Student: The target is the lysine N-acyltransferase MbtK from Streptomycetaceae: MSPSSLSPRASTLAEAETVRLTPRHLRAGPTGPLAEAARWGAVALSAGRFSLHEIHPKRDVPLLHAWMNDPSIAHWWDLAGDEDVVRRHLATRALRAPGGCYLGCVDDEPISYWELYRADLDELARVYPARPHDVGIHLLVGPPAWRGRGIGSLLLRAVTELVLRAAPDTARVVAEPDVRNTISIAAFERAGFERVATLELPDKAAALMMRHRVPSEAGARP

The starting binder is a nanobody: EVQLVESGGGLVQPGGSLRLSCAASGFTVSNYRMAWFRQAPGKEREFVAESLPDDIIIYGASVVGRFTMSRDDSKNTVYLQMNSLRAEDTAVYYCAAGEGDSYTRGPDYWGQGTLVTVSS

Backbone model:
């Protein structure tokens, strides 16, 4: 079996077709900390208080639809179209490896969309040397006014810190932006990720970006 | 010798405010992840807030919107401003310091704690 494309940005239609998997098989998955990100607390940023919020499709699909049809987002996410494209994407993500989809908000204003998932239990694990409890991240910053000037990297740093605190078994956080997305790669690097490999996926080459948990040193106590 | 000395605990009515201080010596707070934890009687120690060197401050869900952590690098001190206090905030509050972003082994240094009691 050839490795399938594991980039969430490239999988819209194929994932919609996989939504037909039996619910019992997929609903039996673990509920781990990534499903509880709305409860992780908050991060104070210079722009305000950032936190992750649960997505309520009836309330939030119109907003996500507007973001996904922004050409700069659509270029990489490939989820432009009718609201049903976004709705099916969210339903498909609910059936994948343990995790969740969230709105990232500053002072309760939605400014970003996040996908958090167990990368070691995802199809991505077929194409890199995954370790147990690896966490994968995908993000977009929705409103144009929030893009640029380091906002994406600041949010990446904030969410990564929240992940590492909430998931103590996780030693690594990963992402796989397209190698052509130099803006995204730079944002990951500024957020403390290293580019550790190039992954050859069926549709594209991806940069494997990885942030390791930095263990505390054993201090000399008097 | 590394020391963390908390102060500012006391008795306060529900809805009141209190400011905790943690004076550090033997290391520079600007280079460390500084944190507040609390432990109520009979319960496990709970994360409250953490300040990273790069101006990121993380708050636990139970204190978001009510507590504000800050630091004054010139005084080598961190603070926890606690507003809208509730009975469930009653605990011994500990200052802690560490390098890295893992708490599976715990922070490297701990203070002795300061008691906060929220009661009518």

Where does it sit?

Tutor: Against a target helix bearing Arg157, Glu161 and Arg165, a strand from Ala42 to Ala44, and the tail from Arg211 onward. Numbering is sequential along each chain, not by an antibody scheme. All structures and binding effects here are computed rather than measured.

Student: Round one is R33H/D54Q/I58E. Binder Arg33 and Asp54 form salt bridges with target Glu161 and Arg157 respectively, while Ile58 grazes the strand and helix. Does it help, hurt or do nothing?

Tutor: It is predicted to hurt badly, leaving no reliable pose. Losing both charge pairs is a plausible cause. The start remains the working design.

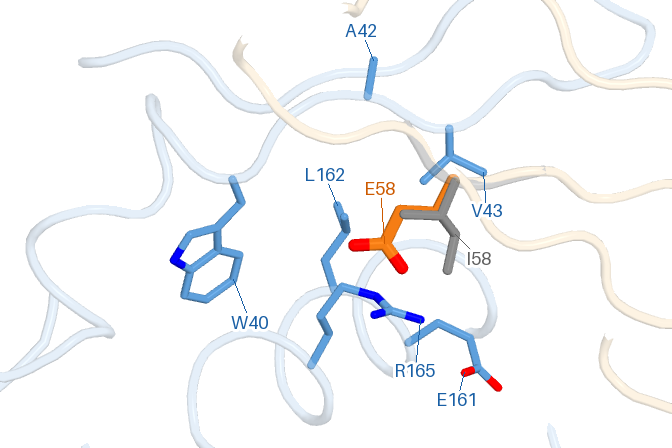
I58E overlaid on the earlier pose near target Val43, Glu161 and Arg165, with the old side chain gray, the new orange and target residues blue. These views use one predicted model apiece and draw its polar contacts as dashes; a bond that most other predictions lack is treated as absent in the text.

Student: Is E50Y/S102Y neutral? Binder Glu50 pairs with target Arg165, and Ser102 rests against target Arg213.

Tutor: No, it's predicted to be very detrimental. The placement becomes uncertain, perhaps because a salt bridge goes and bulky rings replace smaller side chains.

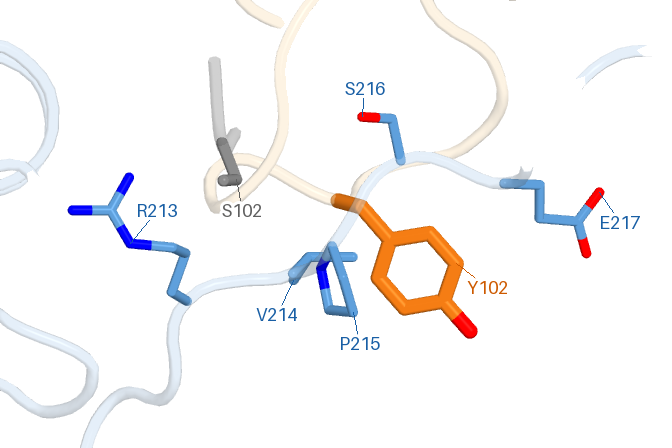
S102Y overlaid on the earlier pose beside target Arg213 to Glu217.

Student: Should we expect improvement from G100Y/P107D? Binder Gly100 brushes target Val214 and Pro215, while Pro107 has no steady partner.

Tutor: No, expect a steep decline, with no dependable pose. Glycine and proline influence backbone shape, so the binder's CDR3 loop may be distorted.

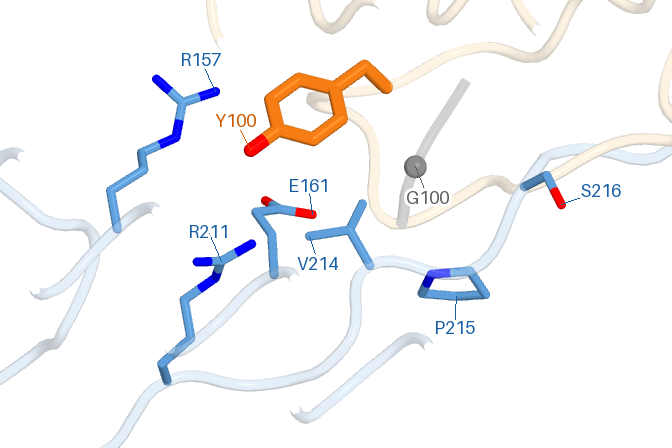
G100Y overlaid on the earlier pose near target Arg211, Val214 and Pro215.

Student: Binder Ser102 lies against target Arg213, and Thr104 against target Pro168. So with S102E/T104F, does binding go down?

Tutor: Yes, predicted binding drops. Glu102 meets target Pro215 instead of pairing with Arg213, and Phe104 finds no lasting contact. Giving up the old packing may be the cost.

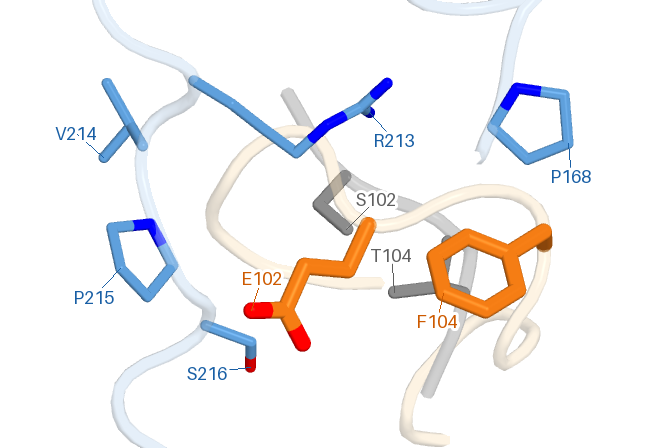
S102E/T104F with target Pro168, Arg213 and Pro215.

Student: How would you rate D54E/I58R/D101Y? Binder Asp54 pairs with target Arg157, and Ile58 is only lightly engaged. Binder Asp101 bridges to target Arg211 and hydrogen-bonds to Val214.

Tutor: It hurts greatly in the prediction, and no clear pose emerges. Removing an acid and adding arginine probably suits this arginine-rich surface poorly.

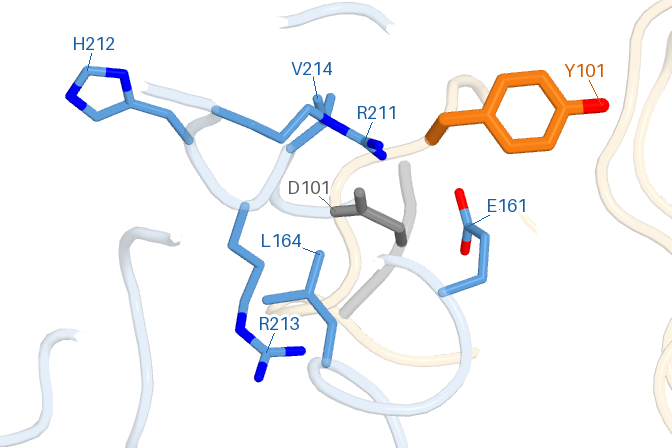
D101Y overlaid on the earlier pose near target Glu161, Arg211 and Val214.

Student: Is I58V/Y59S/D108L neutral? Binder Ile58 grazes the strand and helix, Tyr59 bonds backbone to backbone with target Ala42, and Asp108 skims the target's tail.

Tutor: No, it's expected to be strongly detrimental, without a trustworthy pose. Serine could make the same backbone bond, so the contacts don't readily explain this.

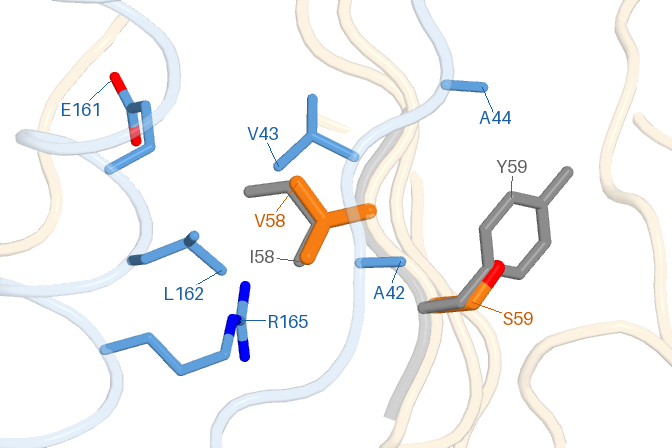
I58V/Y59S overlaid on the earlier pose near target Ala42, Val43 and Arg165.

Student: Would L52R/Y109F improve things? Binder Leu52 leans on target Glu161, and Tyr109 hardly reaches target Ala220.

Tutor: No, expect a large decline and no settled placement. Arginine might pair with Glu161, but could be repelled by target Arg157 and Arg211 nearby.

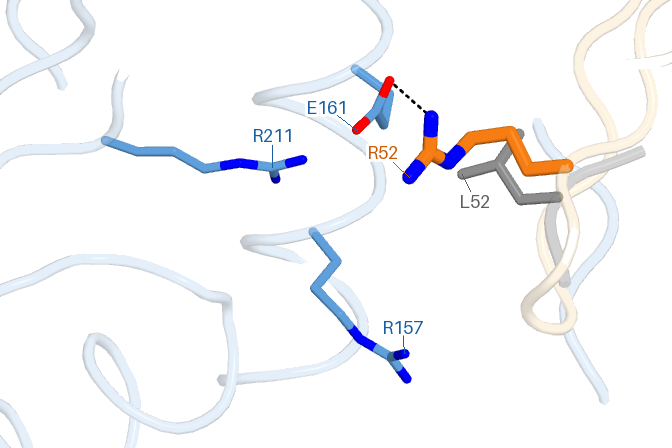
L52R with target Arg157, Glu161 and Arg211.

Student: If I introduce I56L/I57T/D108K, does binding fall? Binder Ile56 touches target Leu154 and Arg157, Ile57 makes a backbone bond to target Ala44, and Asp108 lies loosely near target Glu217.

Tutor: No, predicted binding goes up, and this becomes the working design. Leu56 packs against target Val43 and Arg157, Thr57 keeps the backbone bond, and Lys108 forms a salt bridge with Glu217, though binder Thr104 leaves target Pro168. The charge reversal is an appealing explanation, but no replacement is tested alone.

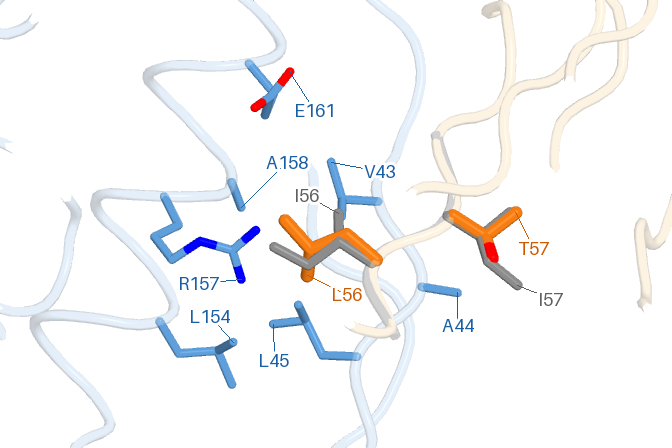
I56L/I57T with target Val43, Ala44, Leu154 and Arg157.

Student: Does L56Y/G106K help, hurt or neither? Binder Leu56 now contacts target Val43 and Arg157, and Gly106 brushes target Ser216 to Ala218.

Tutor: It's predicted to hurt severely, leaving the pose unresolved. Tyrosine may be too bulky between strand and helix, or lysine may disturb CDR3.

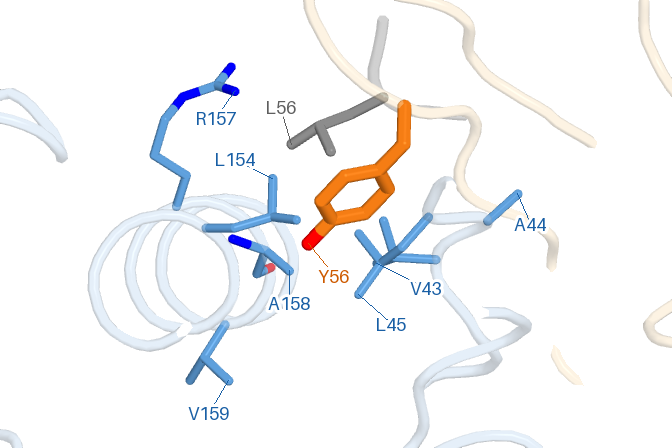
L56Y overlaid on the earlier pose near target Val43, Leu45 and Arg157.

Student: Is D54S/T57R neutral? Binder Asp54 still pairs with target Arg157, and Thr57 bonds to target Ala44.

Tutor: No, it's modelled as detrimental. Arg57 keeps the bond and adds packing against Ala44, but Ser54 scarcely reaches Arg157. Binder Asp101 also loses target Arg211, so the missing salt bridges probably outweigh the gain.

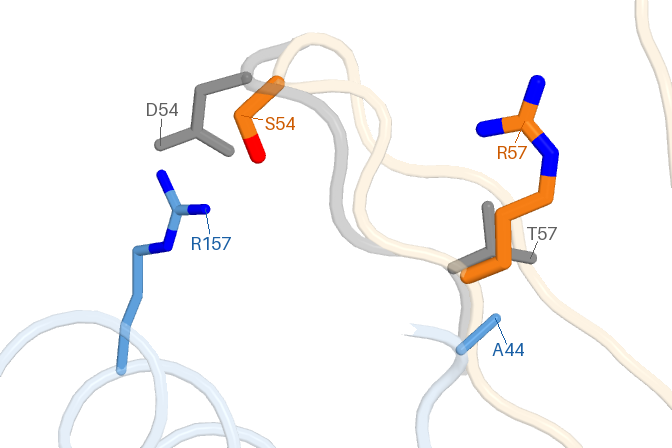
D54S/T57R with target Ala44 and Arg157.

Student: Should D54Y/Y59V improve the binder? It replaces the acid facing target Arg157 and the tyrosine whose backbone holds target Ala42.

Tutor: No, expect a sharp decline, with no credible pose. Tyrosine cannot make that salt bridge, and the ring of binder Tyr59 may matter in ways its contacts don't show.

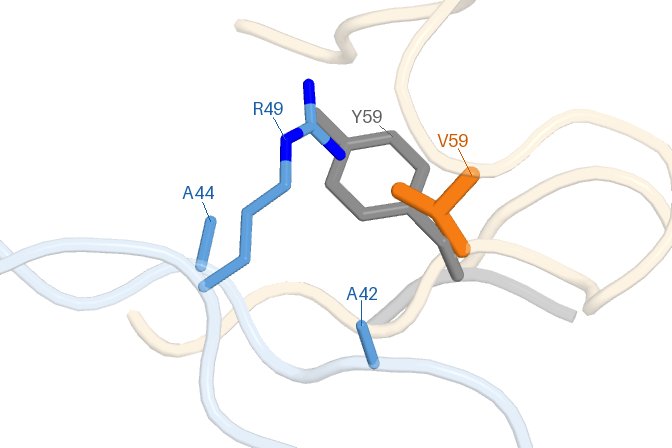
Y59V with target Ala42, Ala44 and Arg49.

Student: Binder Arg33 pairs with target Glu161, and Thr57 bonds to target Ala44. Does binding go down with R33N/T57V?

Tutor: Yes, it's predicted to drop a long way, and the placement is unclear. Position 57 keeps its bond as isoleucine, threonine or arginine, so losing Arg33 is the likelier cause.

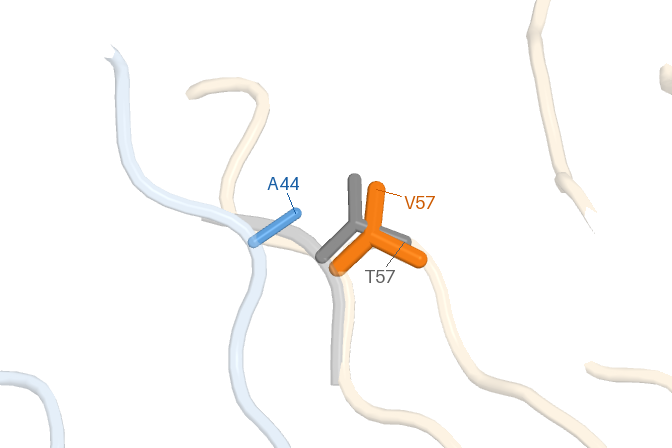
T57V with target Ala44.

Student: Rate I58V/R105G/K108H. In the working design, Ile58 rests on target Glu161, Arg105 touches target Ala218, and Lys108 pairs with target Glu217.

Tutor: It hurts predicted binding. His108 lies along target Ser216 to Ala218 and hydrogen-bonds to the latter's backbone, but the salt bridge goes. Val58 makes only glancing contact and Gly105 nothing steady, so any of these losses could contribute.

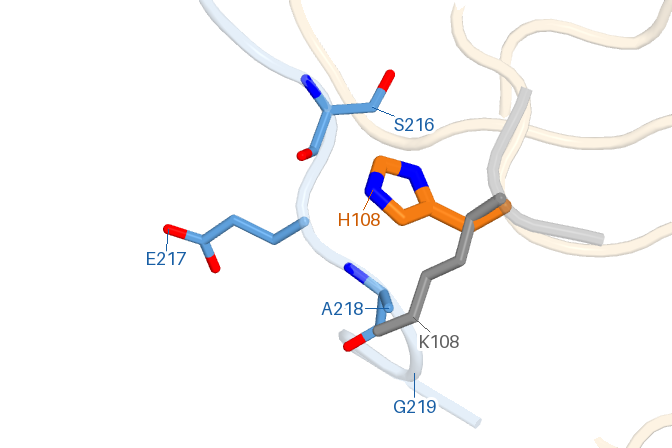
K108H with target Ser216 to Gly219.

Student: Is S102D/G106N neutral? Binder Ser102 now only grazes target Ser216, and Gly106 skims the same tail.

Tutor: No, it's predicted to be beneficial, and both replacements join the working design. Asp102 forms a salt bridge with target Arg213, and Asn106 meets target Ala218. Binder Arg105 gains target Pro168, while binder Tyr103 leaves target Arg165. The new charge pair probably helps. Glutamate at 102 misses that pairing alongside T104F, so length or context may matter.

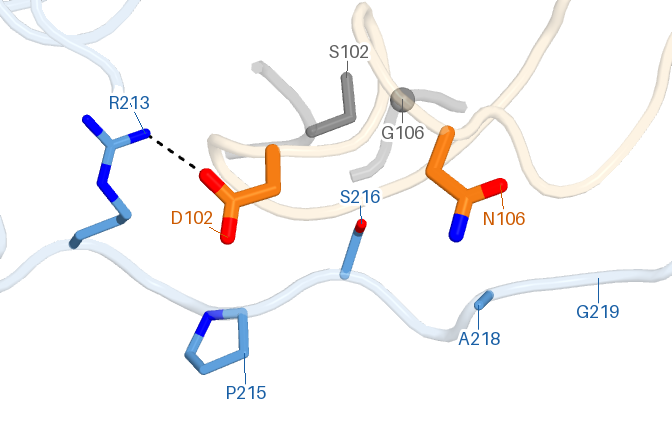
S102D/G106N with target Arg213, Ser216 and Ala218.

Student: Should we expect improvement from L56M/Y103F? Binder Leu56 sits against target Val43 and Arg157, and the backbone of Tyr103 bonds to target Ser216.

Tutor: Yes, improvement is expected, and both are kept. Met56 retains those contacts and adds target Leu45 and Ala158. Phe103 keeps its bond, and the backbone of binder Asp102 gains one to Ser216. Flexible methionine may fill the gap between strand and helix better, though Y103F could share the credit.

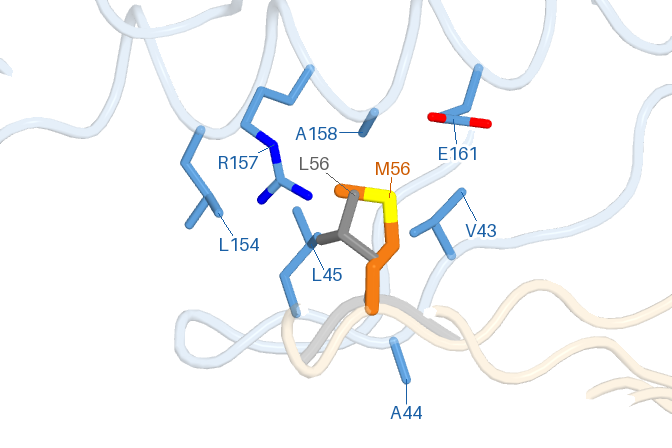
L56M with target Val43, Leu45, Arg157 and Ala158.

Student: Which design comes out best overall?

Tutor: That one, carrying I56M/I57T/S102D/Y103F/G106N/D108K. It is predicted to be far better than the start, with a confidently modelled interface: EVQLVESGGGLVQPGGSLRLSCAASGFTVSNYRMAWFRQAPGKEREFVAESLPDDMTIYGASVVGRFTMSRDDSKNTVYLQMNSLRAEDTAVYYCAAGEGDDFTRNPKYWGQGTLVTVSS

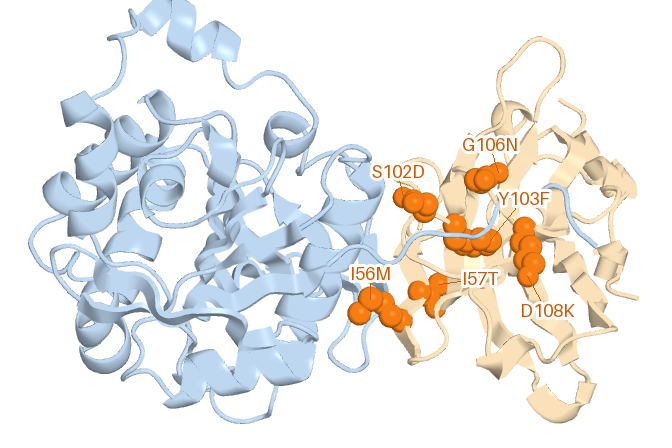
The final complex, with the target pale blue, the binder pale orange and side chains that differ from the start as orange spheres.

Student: So what does this target want from a binder?

Tutor: The predictions favor matched charges. On the helix, binder Arg33, Glu50 and Asp54 meet target Glu161, Arg165 and Arg157 respectively. Along the tail, binder Asp101, Asp102 and Lys108 meet target Arg211, Arg213 and Glu217.

They also favor a flexible hydrophobic side chain at binder position 56, backbone bonds from 57 and 59 to the target strand, and retained packing from binder Phe47, Leu52, Ile58 and Val64.

They disfavor designs that remove the charge pairs, shrink or charge Ile58, shrink Tyr59, or put tyrosine at 56 or 100 to 102. Because every round combines replacements, these single-position lessons remain inferences.